# A minibinder against a sigma factor-like helix-turn-helix protein

## The starting design and how it sits

The starting design is an 87-residue minibinder that lays its beta strands across a helical face of its target, a sigma factor-like helix-turn-helix DNA-binding protein from Eubacteriales.

Target: MSQTLEQEVMERLPLWENIESGALLYALKQLDERERYVFLARVLDKRPFDVIGVQLGLSYKGAAAVYYRAIRKLKKSIEGVNGYDI

Starting design: DEDEIEVVVDGRRYRVRFIYDEEDGLYTVVALDLDDEDEEDSDYNYIPIATVKEDGTIILAGFKIPESIAREIAEEARDHILRLLAQ

Folding the sequences together gives this model.
């Protein structure tokens, strides 16, 4: 779990520009284990949601919901924006 | 649950999907640009556009897509969601 992981995620899912080193790693640690697993499986392995769903006992939509929730939490942690505010 | 719509903005076609999050009580709206020649039609390439609450509140995701385009997509998505909820 190193700067190499952060670099790989940023290269494959460039949602943010010019974040401080370690900011994404810190944000990933704030996710629960399921959210982190689904996010990394999606981003690093390009694993389809139905495959993730089978692995975790979730439907396709359930796995997708976890993935997008993880993205919202990461954005909040990195940018200080709450995705649930009005 | 597997509902999707097509939204056209400035002559470009977007496929729009709705992902309900039971934990947070909201819909995540995601879209794929159907006219992007370099982008395959796969679930990898959908981009978050907005979240939409059951009361119709839109919060734009703020990723990669110009805000004016994202807002048009999100408004069409909100209208679709509200119609589904009115059933």
């Amino acid at each position: 779990m190193s700067q190499t992981l952060e670099q790989e995620v940023m290269e494959r899912l460039p949602l943010w520009e010019n974040i401080e080193s370690g900011a994404l790693l810190y944000a990933l640690k704030q996710l629960d284990e399921r959210e982190r697993y689904v996010f990394l499986a999606r981003v690093l392995d390009k694993r389809p949601f139905d495959v993730i769903g089978v692995q975790l006992g979730l439907s396709y939509k359930g796995a997708a919901a976890v993935y997008y929730r993880a993205i919202r939490k990461l954005k909040k942690s990195i940018e200080g924006v709450n995705g649930y505010d009005i | 649950d597997e509902d999707e719509i097509e939204v056209v903005v400035d002559g470009r076609r977007y496929r729009v999907r709705f992902i309900y999050d039971e934990e947070d009580g909201l819909y995540t709206v995601v879209a794929l640009d159907l006219d992007d020649e370099d982008e395959e039609d796969s679930d990898y390439n959908y981009i978050p556009i907005a979240t939409v609450k059951e009361d119709g509140t839109i919060i734009l995701a703020g990723f990669k897509i110009p805000e004016s385009i994202a807002r048009e997509i999100a408004e069409e998505a909100r209208d679709h969601i509200l119609r589904l909820l009115a059933q």

The binder's I19, T28, V30 and P48 gather around target Y68, and its acidic D21, E23 and D24 pair with target R69 and R72. On the flanks, binder Y44 meets target K46, while binder F63 rests on target L15, I71 and K75.

Every structure here, like every gain, loss or draw, is a computational estimate and has not been measured. Each mutant is compared with the parent sequence, the best design up to that point. Changes are always in the binder.

## The sheet and the acidic loop

Q: Loop residue D24 forms a salt bridge with target R72, and loop residue K64 grazes target P14. Could D24->I with K64->R cost the binder some of its predicted grip?

A: Yes, the predicted grip loosens greatly, and the mutant cannot be placed with confidence. Isoleucine cannot pair with arginine, so the missing charge is a plausible cause, though K64->R may contribute.

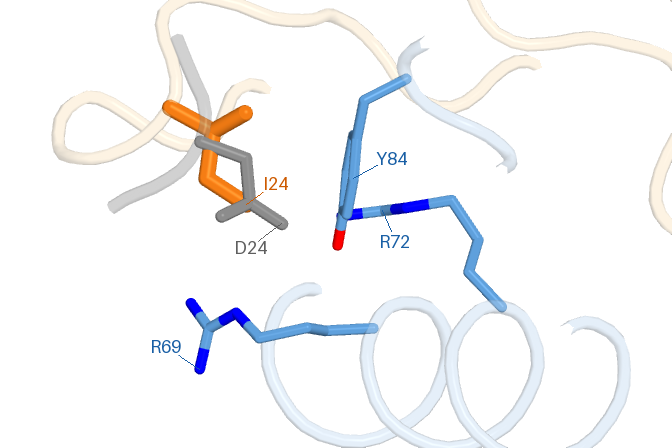
D24->I, laid onto the parent's pose near target R69, R72 and Y84, with the old side chain gray, the new one orange and target residues blue. Each close-up shows one of several predicted models, with close polar atoms joined by dashes; the text goes by what most predictions agree on, which may be fewer bonds.

Q: On strand 3, L26 lies against target R72 and V30 against target Y68. Do L26->Y and V30->Y weaken or strengthen the modelled grip?

A: They weaken it severely, leaving no reliable pose. Two large rings probably overfill the space between the sheet and the target helix.

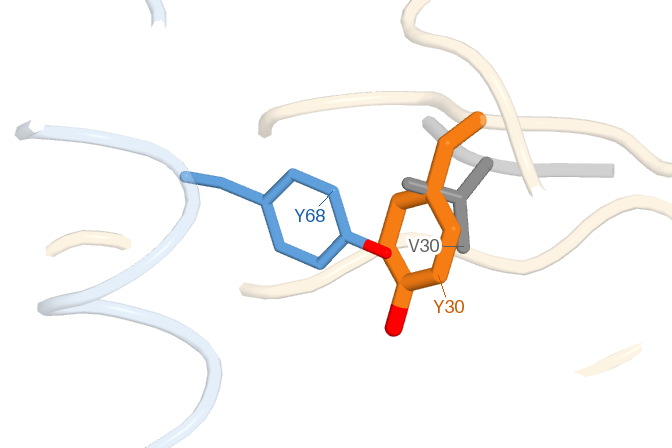
V30->Y beside target Y68.

Q: L26 contacts target R72, while K53 on strand 4 only brushes target D85 and I86. Is predicted binding enhanced in the L26->P, K53->R mutant?

A: No, it is greatly diminished. Neither new residue keeps a steady contact, although binder D21 now meets target A65 and binder K64 meets target E17. Proline lacks a backbone NH and may distort the strand as well as uncovering the arginine.

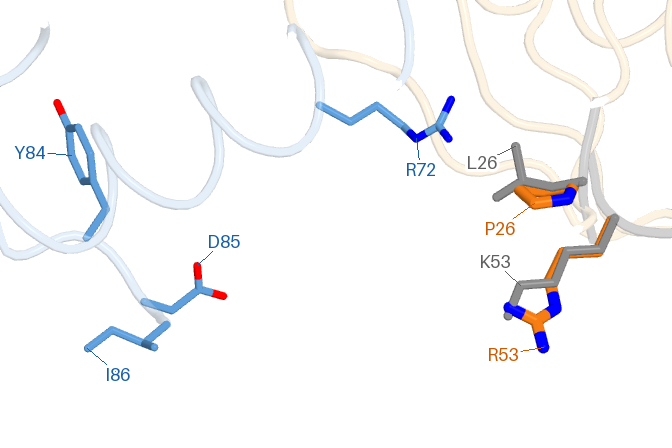
K53->R and L26->P with target R72, Y84, D85 and I86.

Q: Loop residue E23 packs and pairs with target R69 but sits near the like-charged target E35. D43, in another loop, makes a backbone hydrogen bond to target R42. Does E23->Y with D43->Y reduce computed binding?

A: Yes, it reduces it. Y23 still touches R69 but cannot form the salt bridge. Y43 keeps the backbone bond and adds packing and a hydrogen bond with target Y60. Removing two negative charges may be costly against this basic surface, even when new contacts appear.

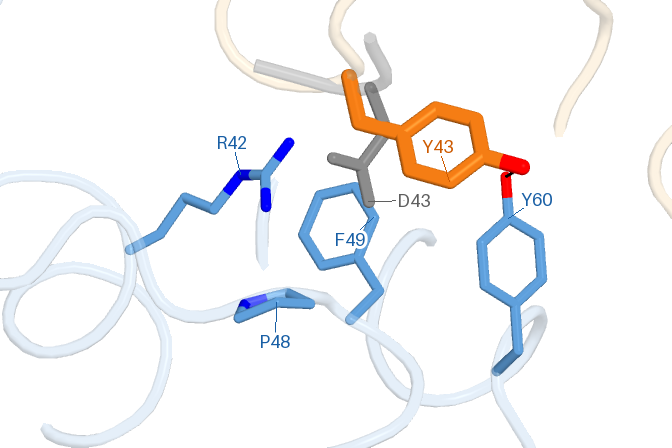
D43->Y among target R42, P48, F49 and Y60.

Q: On strand 2, I19 covers target A64, A65 and Y68, and D21 bridges target R69 and R72. Could I19->A with D21->G cost the binder some grip in the model?

A: Yes, the modelled grip loosens drastically, and no trustworthy pose remains. The pair strips away both a hydrophobic anchor and a double salt bridge, and either loss could explain the result.

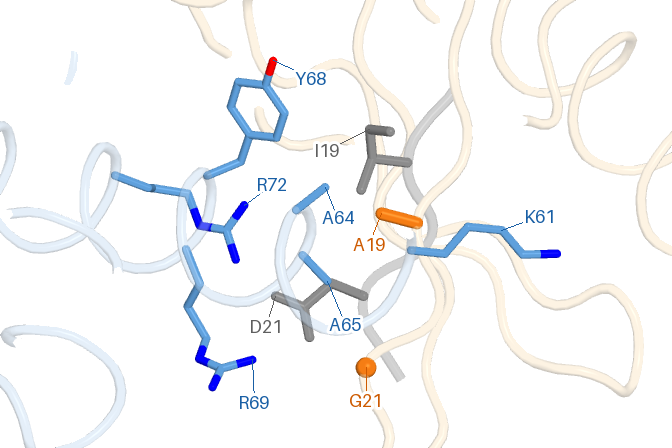
I19->A and D21->G facing target A64, A65, Y68, R69 and R72.

## The flanking loops and strand 2

Q: E23 pairs with target R69, and loop residue F63 lies on target L15, I71 and K75. Do E23->L and F63->E weaken or strengthen the predicted grip?

A: Neither, the predicted grip is essentially unchanged, and the parent sequence stays. L23 touches R69, losing both the salt bridge and the repulsion from E35. E63 gives up I71 but keeps L15 and forms a salt bridge with K75, which may make up for the missing ring.

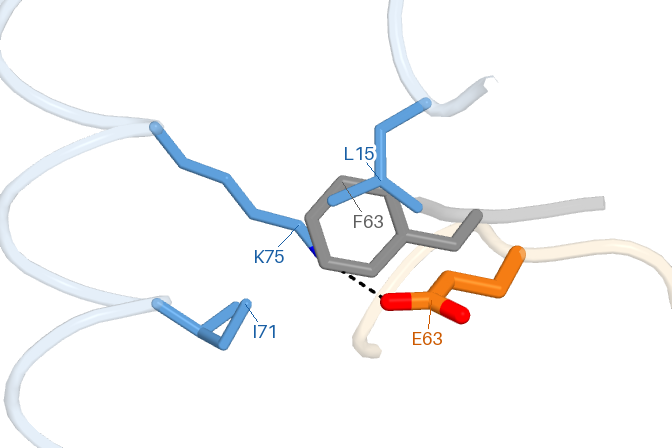
F63->E beside target L15, I71 and K75.

Q: D43 bonds through its backbone to target R42, and F63 spans target L15, I71 and K75. Is computed binding enhanced by D43->I with F63->I?

A: No, it is sharply diminished. I43 trades the R42 bond for packing on target Y60, and I63 reaches L15 and K75 but misses I71. Unlike glutamate, isoleucine offers no charge in return for that loss, a possible reason for the drop.

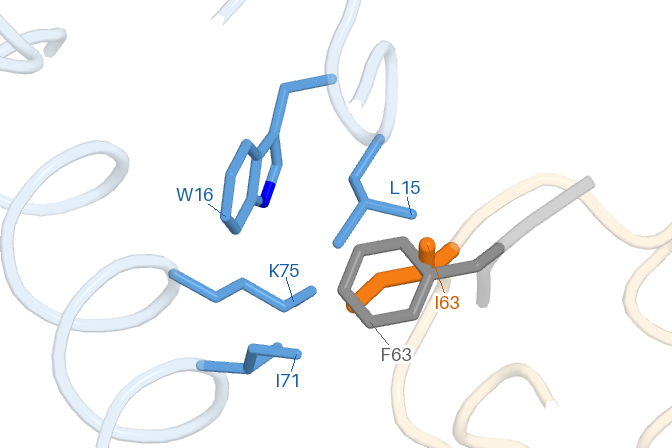
F63->I with target L15, W16, I71 and K75.

Q: I19 sits on target A64, A65 and Y68, while its strand neighbour Y20 skims A65. Does I19->L with Y20->V reduce predicted binding?

A: Yes, by a wide margin. L19 loses A65, and V20 still only skims it. Binder L26 also leaves target R72, and binder P48 leaves target Y68, despite new contacts near the target's tail. The sheet seems to sit differently, suggesting that shape matters here as well as hydrophobicity.

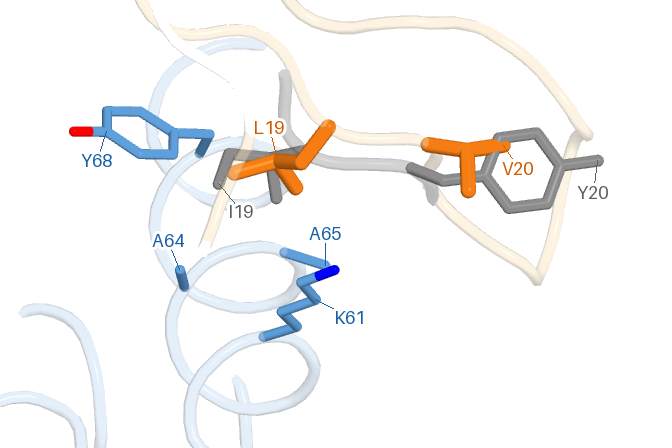
I19->L and Y20->V opposite target K61, A64, A65 and Y68.

Q: V9 on strand 1 has no lasting target contact, and loop residue Y46 hardly reaches target Y68. Could V9->A with Y46->L cost the binder some predicted grip?

A: No, the predicted grip tightens, and this mutant becomes the parent sequence. A9 remains out of contact, L46 hardly reaches Y68 either, and binder D43 loses its backbone bond to target R42. The contacts do not explain the gain.

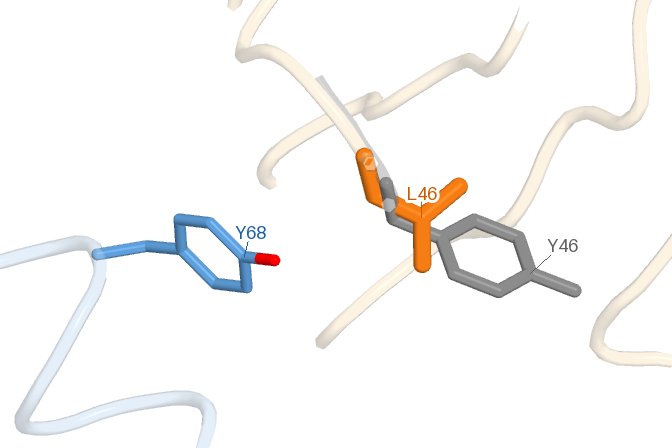
Y46->L near target Y68.

## The helix face and its edges

Q: T28 on strand 3 touches target Y68 and hydrogen-bonds to target R72. Loop residue Y44 now lies against target R42 and K46. Do T28->Y and Y44->M weaken or strengthen the computed grip?

A: They weaken it. M44 keeps both neighbours, and Y28 spreads over Y68, R69 and R72. However, the hydrogen bond disappears, as does the salt bridge from binder D21 to R72. The ring may disturb the polar network around that arginine.

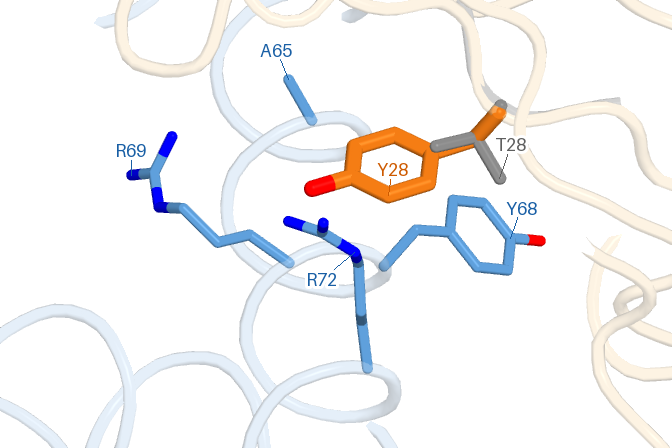
T28->Y against target A65, Y68, R69 and R72.

Q: T28 contacts target Y68 and R72, and loop residue A61 makes a backbone hydrogen bond to target K75. Is modelled binding enhanced by T28->Y with A61->L?

A: No, it is diminished. L61 only grazes K75, and binder P48 loses target I71. Y28 again covers Y68, R69 and R72 while binder D21 loses its bridge to R72. That recurring loss points toward the tyrosine, without isolating it.

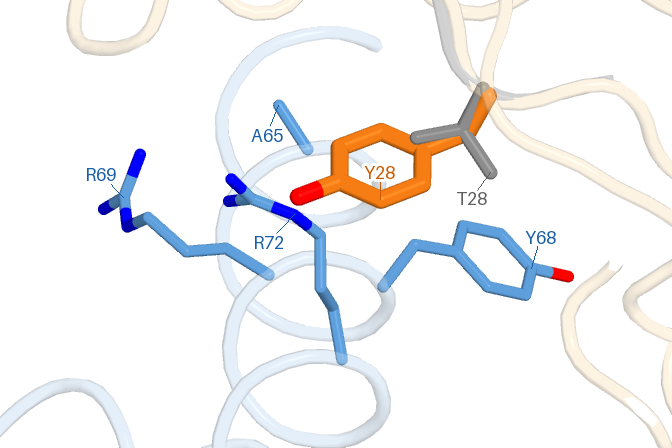
T28->Y with target A65, Y68, R69 and R72.

Q: Y44 rests on target R42 and K46, and F63 now covers target L15, W16, I71 and K75. Does Y44->W with F63->L reduce predicted binding?

A: Yes, heavily. W44 adds target R47, but L63 retains only K75, and binder D43 loses a hydrogen bond to target Y60. Abandoning the hydrophobic patch probably costs more than the larger ring at 44 can recover.

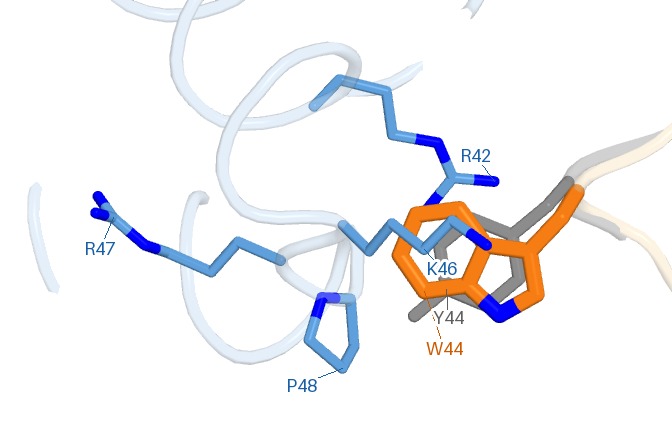
Y44->W among target R42, K46, R47 and P48.

Q: Y20 skims target A65, and Y44 contacts target R42 and K46. Could Y20->Q with Y44->F cost the binder some computed grip?

A: Yes, the computed grip loosens. Q20 remains marginal, F44 adds target R47, and packing on target R69 passes from binder E23 to binder D21. These shifts give no clear explanation, though the hydroxyl at 44 or the strand-favouring ring at 20 may matter.

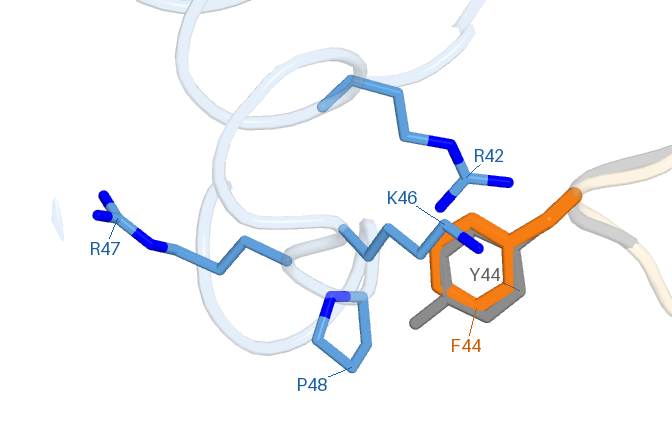
Y44->F beside target R42, K46, R47 and P48.

Q: L26 leans on target R72, while I59 on strand 5 has no steady contact in this parent sequence. Do L26->I and I59->F weaken or strengthen the predicted grip?

A: Neither, it is about the same, and the changes are not kept. I26 preserves the R72 contact, and F59 reaches target G83, Y84 and I86, while binder D43 loses its bond to target Y60. The target's tail may be too mobile for extra packing there to help much.

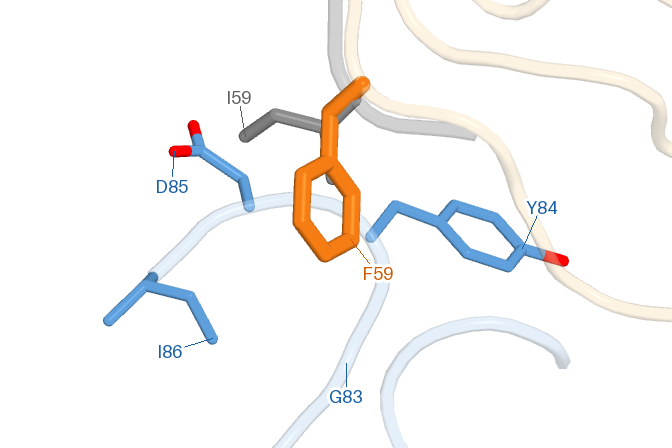
I59->F near target G83, Y84, D85 and I86.

Q: T28 touches target Y68 and hydrogen-bonds to target R72, and D43 hydrogen-bonds to target Y60. Is predicted binding enhanced by T28->I with D43->S?

A: No, it falls steeply, and the model finds no dependable pose. Isoleucine keeps threonine's branching without its hydroxyl, and serine drops a negative charge. Either polar loss could be responsible.

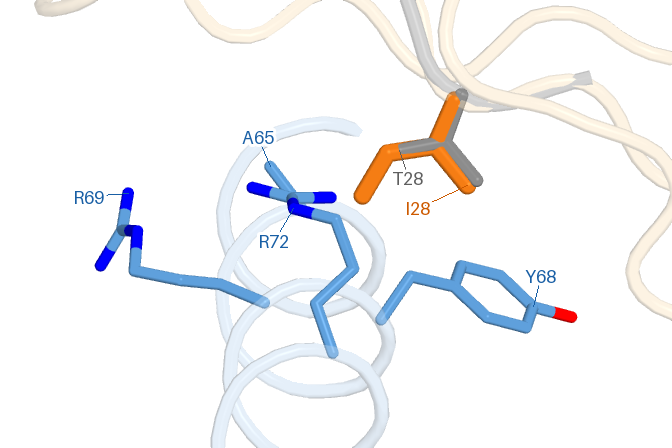
T28->I, laid onto the parent's pose, with target A65, Y68, R69 and R72.

## The sheet over target Y68 and the loops beside it

Q: F18 on strand 2 makes no consistent target contact in this parent sequence, and V30 on strand 3 touches target Y68. Does F18->V with V30->A reduce computed binding?

A: No, it increases it, and both changes join the parent sequence. V18 stays out of contact, A30 still touches Y68, and binder E23 no longer sits close to target E35. A smaller residue at 30 may let Y68 settle against the sheet, consistent with the poor result for tyrosine there, but F18->V may share the credit.

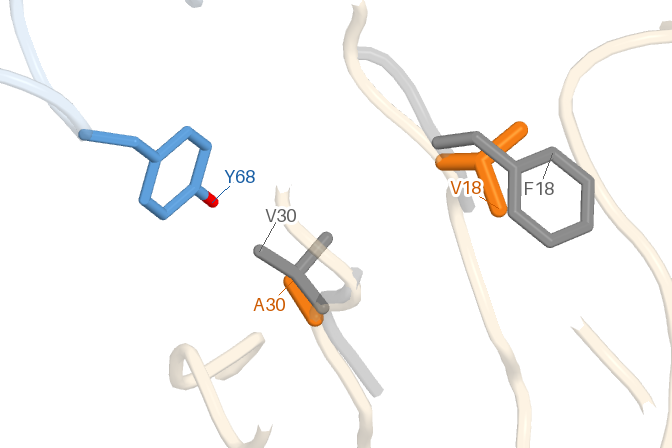
V30->A and F18->V with target Y68.

Q: T28 still contacts target Y68 and R72. Y44 lies on target R42 and K46 and now hydrogen-bonds to the K46 backbone. Could T28->Y with Y44->M cost this parent sequence some predicted grip?

A: Yes, the predicted grip loosens. M44 keeps the packing but loses the hydrogen bond. Y28 touches target Y68 and R69, and both it and binder D21 lose their links to R72. A new salt bridge from binder E23 to target R34 apparently does not compensate.

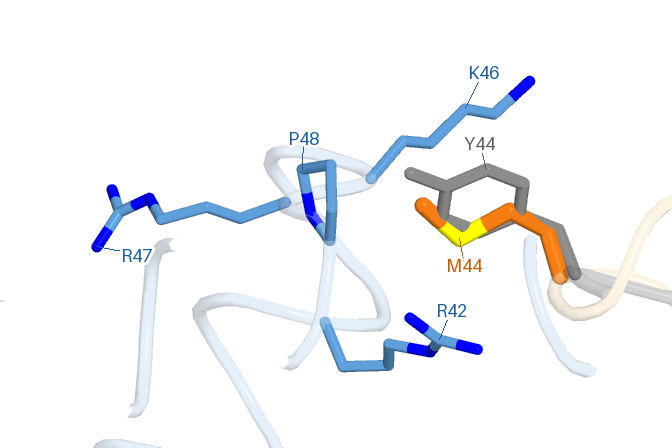
Y44->M among target R42, K46, R47 and P48.

Q: T28 hydrogen-bonds to target R72 beside Y68, and A61 now only brushes target K75. Do T28->Y and A61->L weaken or strengthen the modelled grip of this parent sequence?

A: Neither, it is essentially unchanged, so the parent sequence stands. Y28 covers target Y68, R69 and R72, this time hydrogen-bonding to R72. L61 also touches R72 and makes a backbone bond to K75. These contacts may offset binder D21 and L26 both losing their hold on R72.

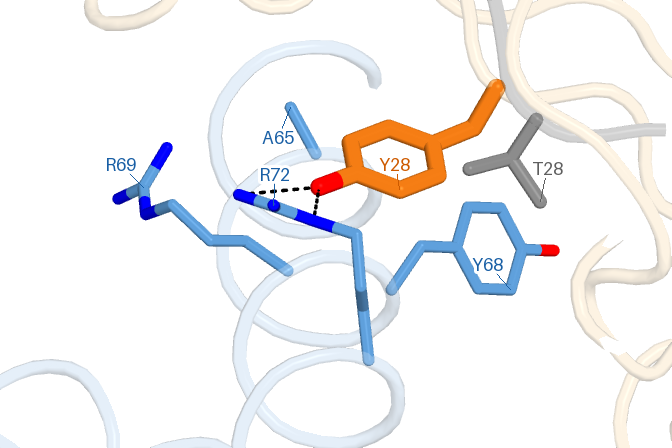
T28->Y facing target A65, Y68, R69 and R72.

Q: Y44 contacts target R42 and K46, with a hydrogen bond to the latter's backbone, and F63 covers target L15, W16, I71 and K75. Is predicted binding enhanced by Y44->M with F63->I?

A: No, it is greatly diminished. M44 loses the hydrogen bond, and I63 loses W16 and I71. Both flanks give something up, which probably explains the size of the drop.

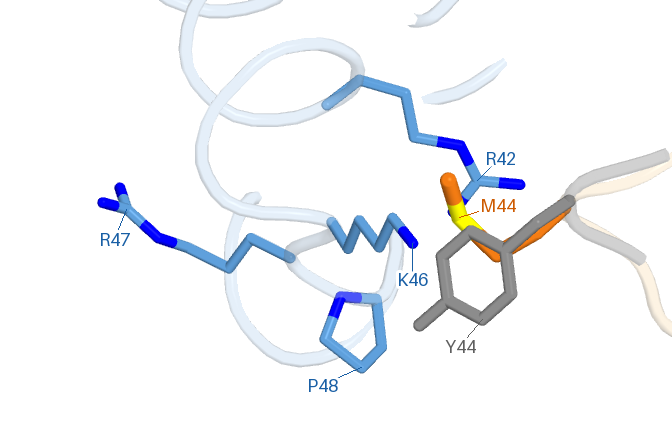
Y44->M next to target R42, K46, R47 and P48.

## The whole interface

The best design carries V9->A, F18->V, V30->A and Y46->L. Its interface is modelled with confidence, and it is predicted to bind better than the starting design.

Final design: DEDEIEVVADGRRYRVRVIYDEEDGLYTVAALDLDDEDEEDSDYNLIPIATVKEDGTIILAGFKIPESIAREIAEEARDHILRLLAQ

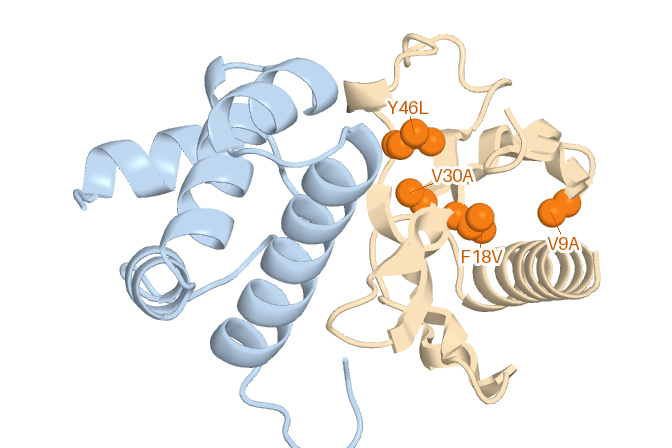
The final complex, with the target pale blue, the binder pale orange and side chains that differ from the start as orange spheres.

Because the changes come in pairs, preferences at single positions are inferences. At the centre, the predictions favor a compact surface around target Y68, made of binder I19, T28, A30 and P48. Position 19 appears to want a branched hydrophobe, and position 30 a small side chain.

For target R69 and R72, they favor acids at binder 21 and 24, a hydroxyl at 28 and leucine or isoleucine at 26. The acid at 23 seems more dispensable. On the flanks, they favor binder Y44 against target R42 and K46, and binder F63 over target L15, W16, I71 and K75, where glutamate is also tolerated alongside E23->L. Binder R17 adds a hydrogen bond to target Y60, and binder I47 touches target L15.

The predictions argue against large rings at 26 and 30, proline at 26, leucine or isoleucine at 63, and replacing D43 or Y44. Tyrosine at 28 breaks the bridge from binder D21 to target R72 in every mutant that carries it, and at best draws level. Across this surface, the predictions favor preserving the close fit and the charge pairs over adding bulk.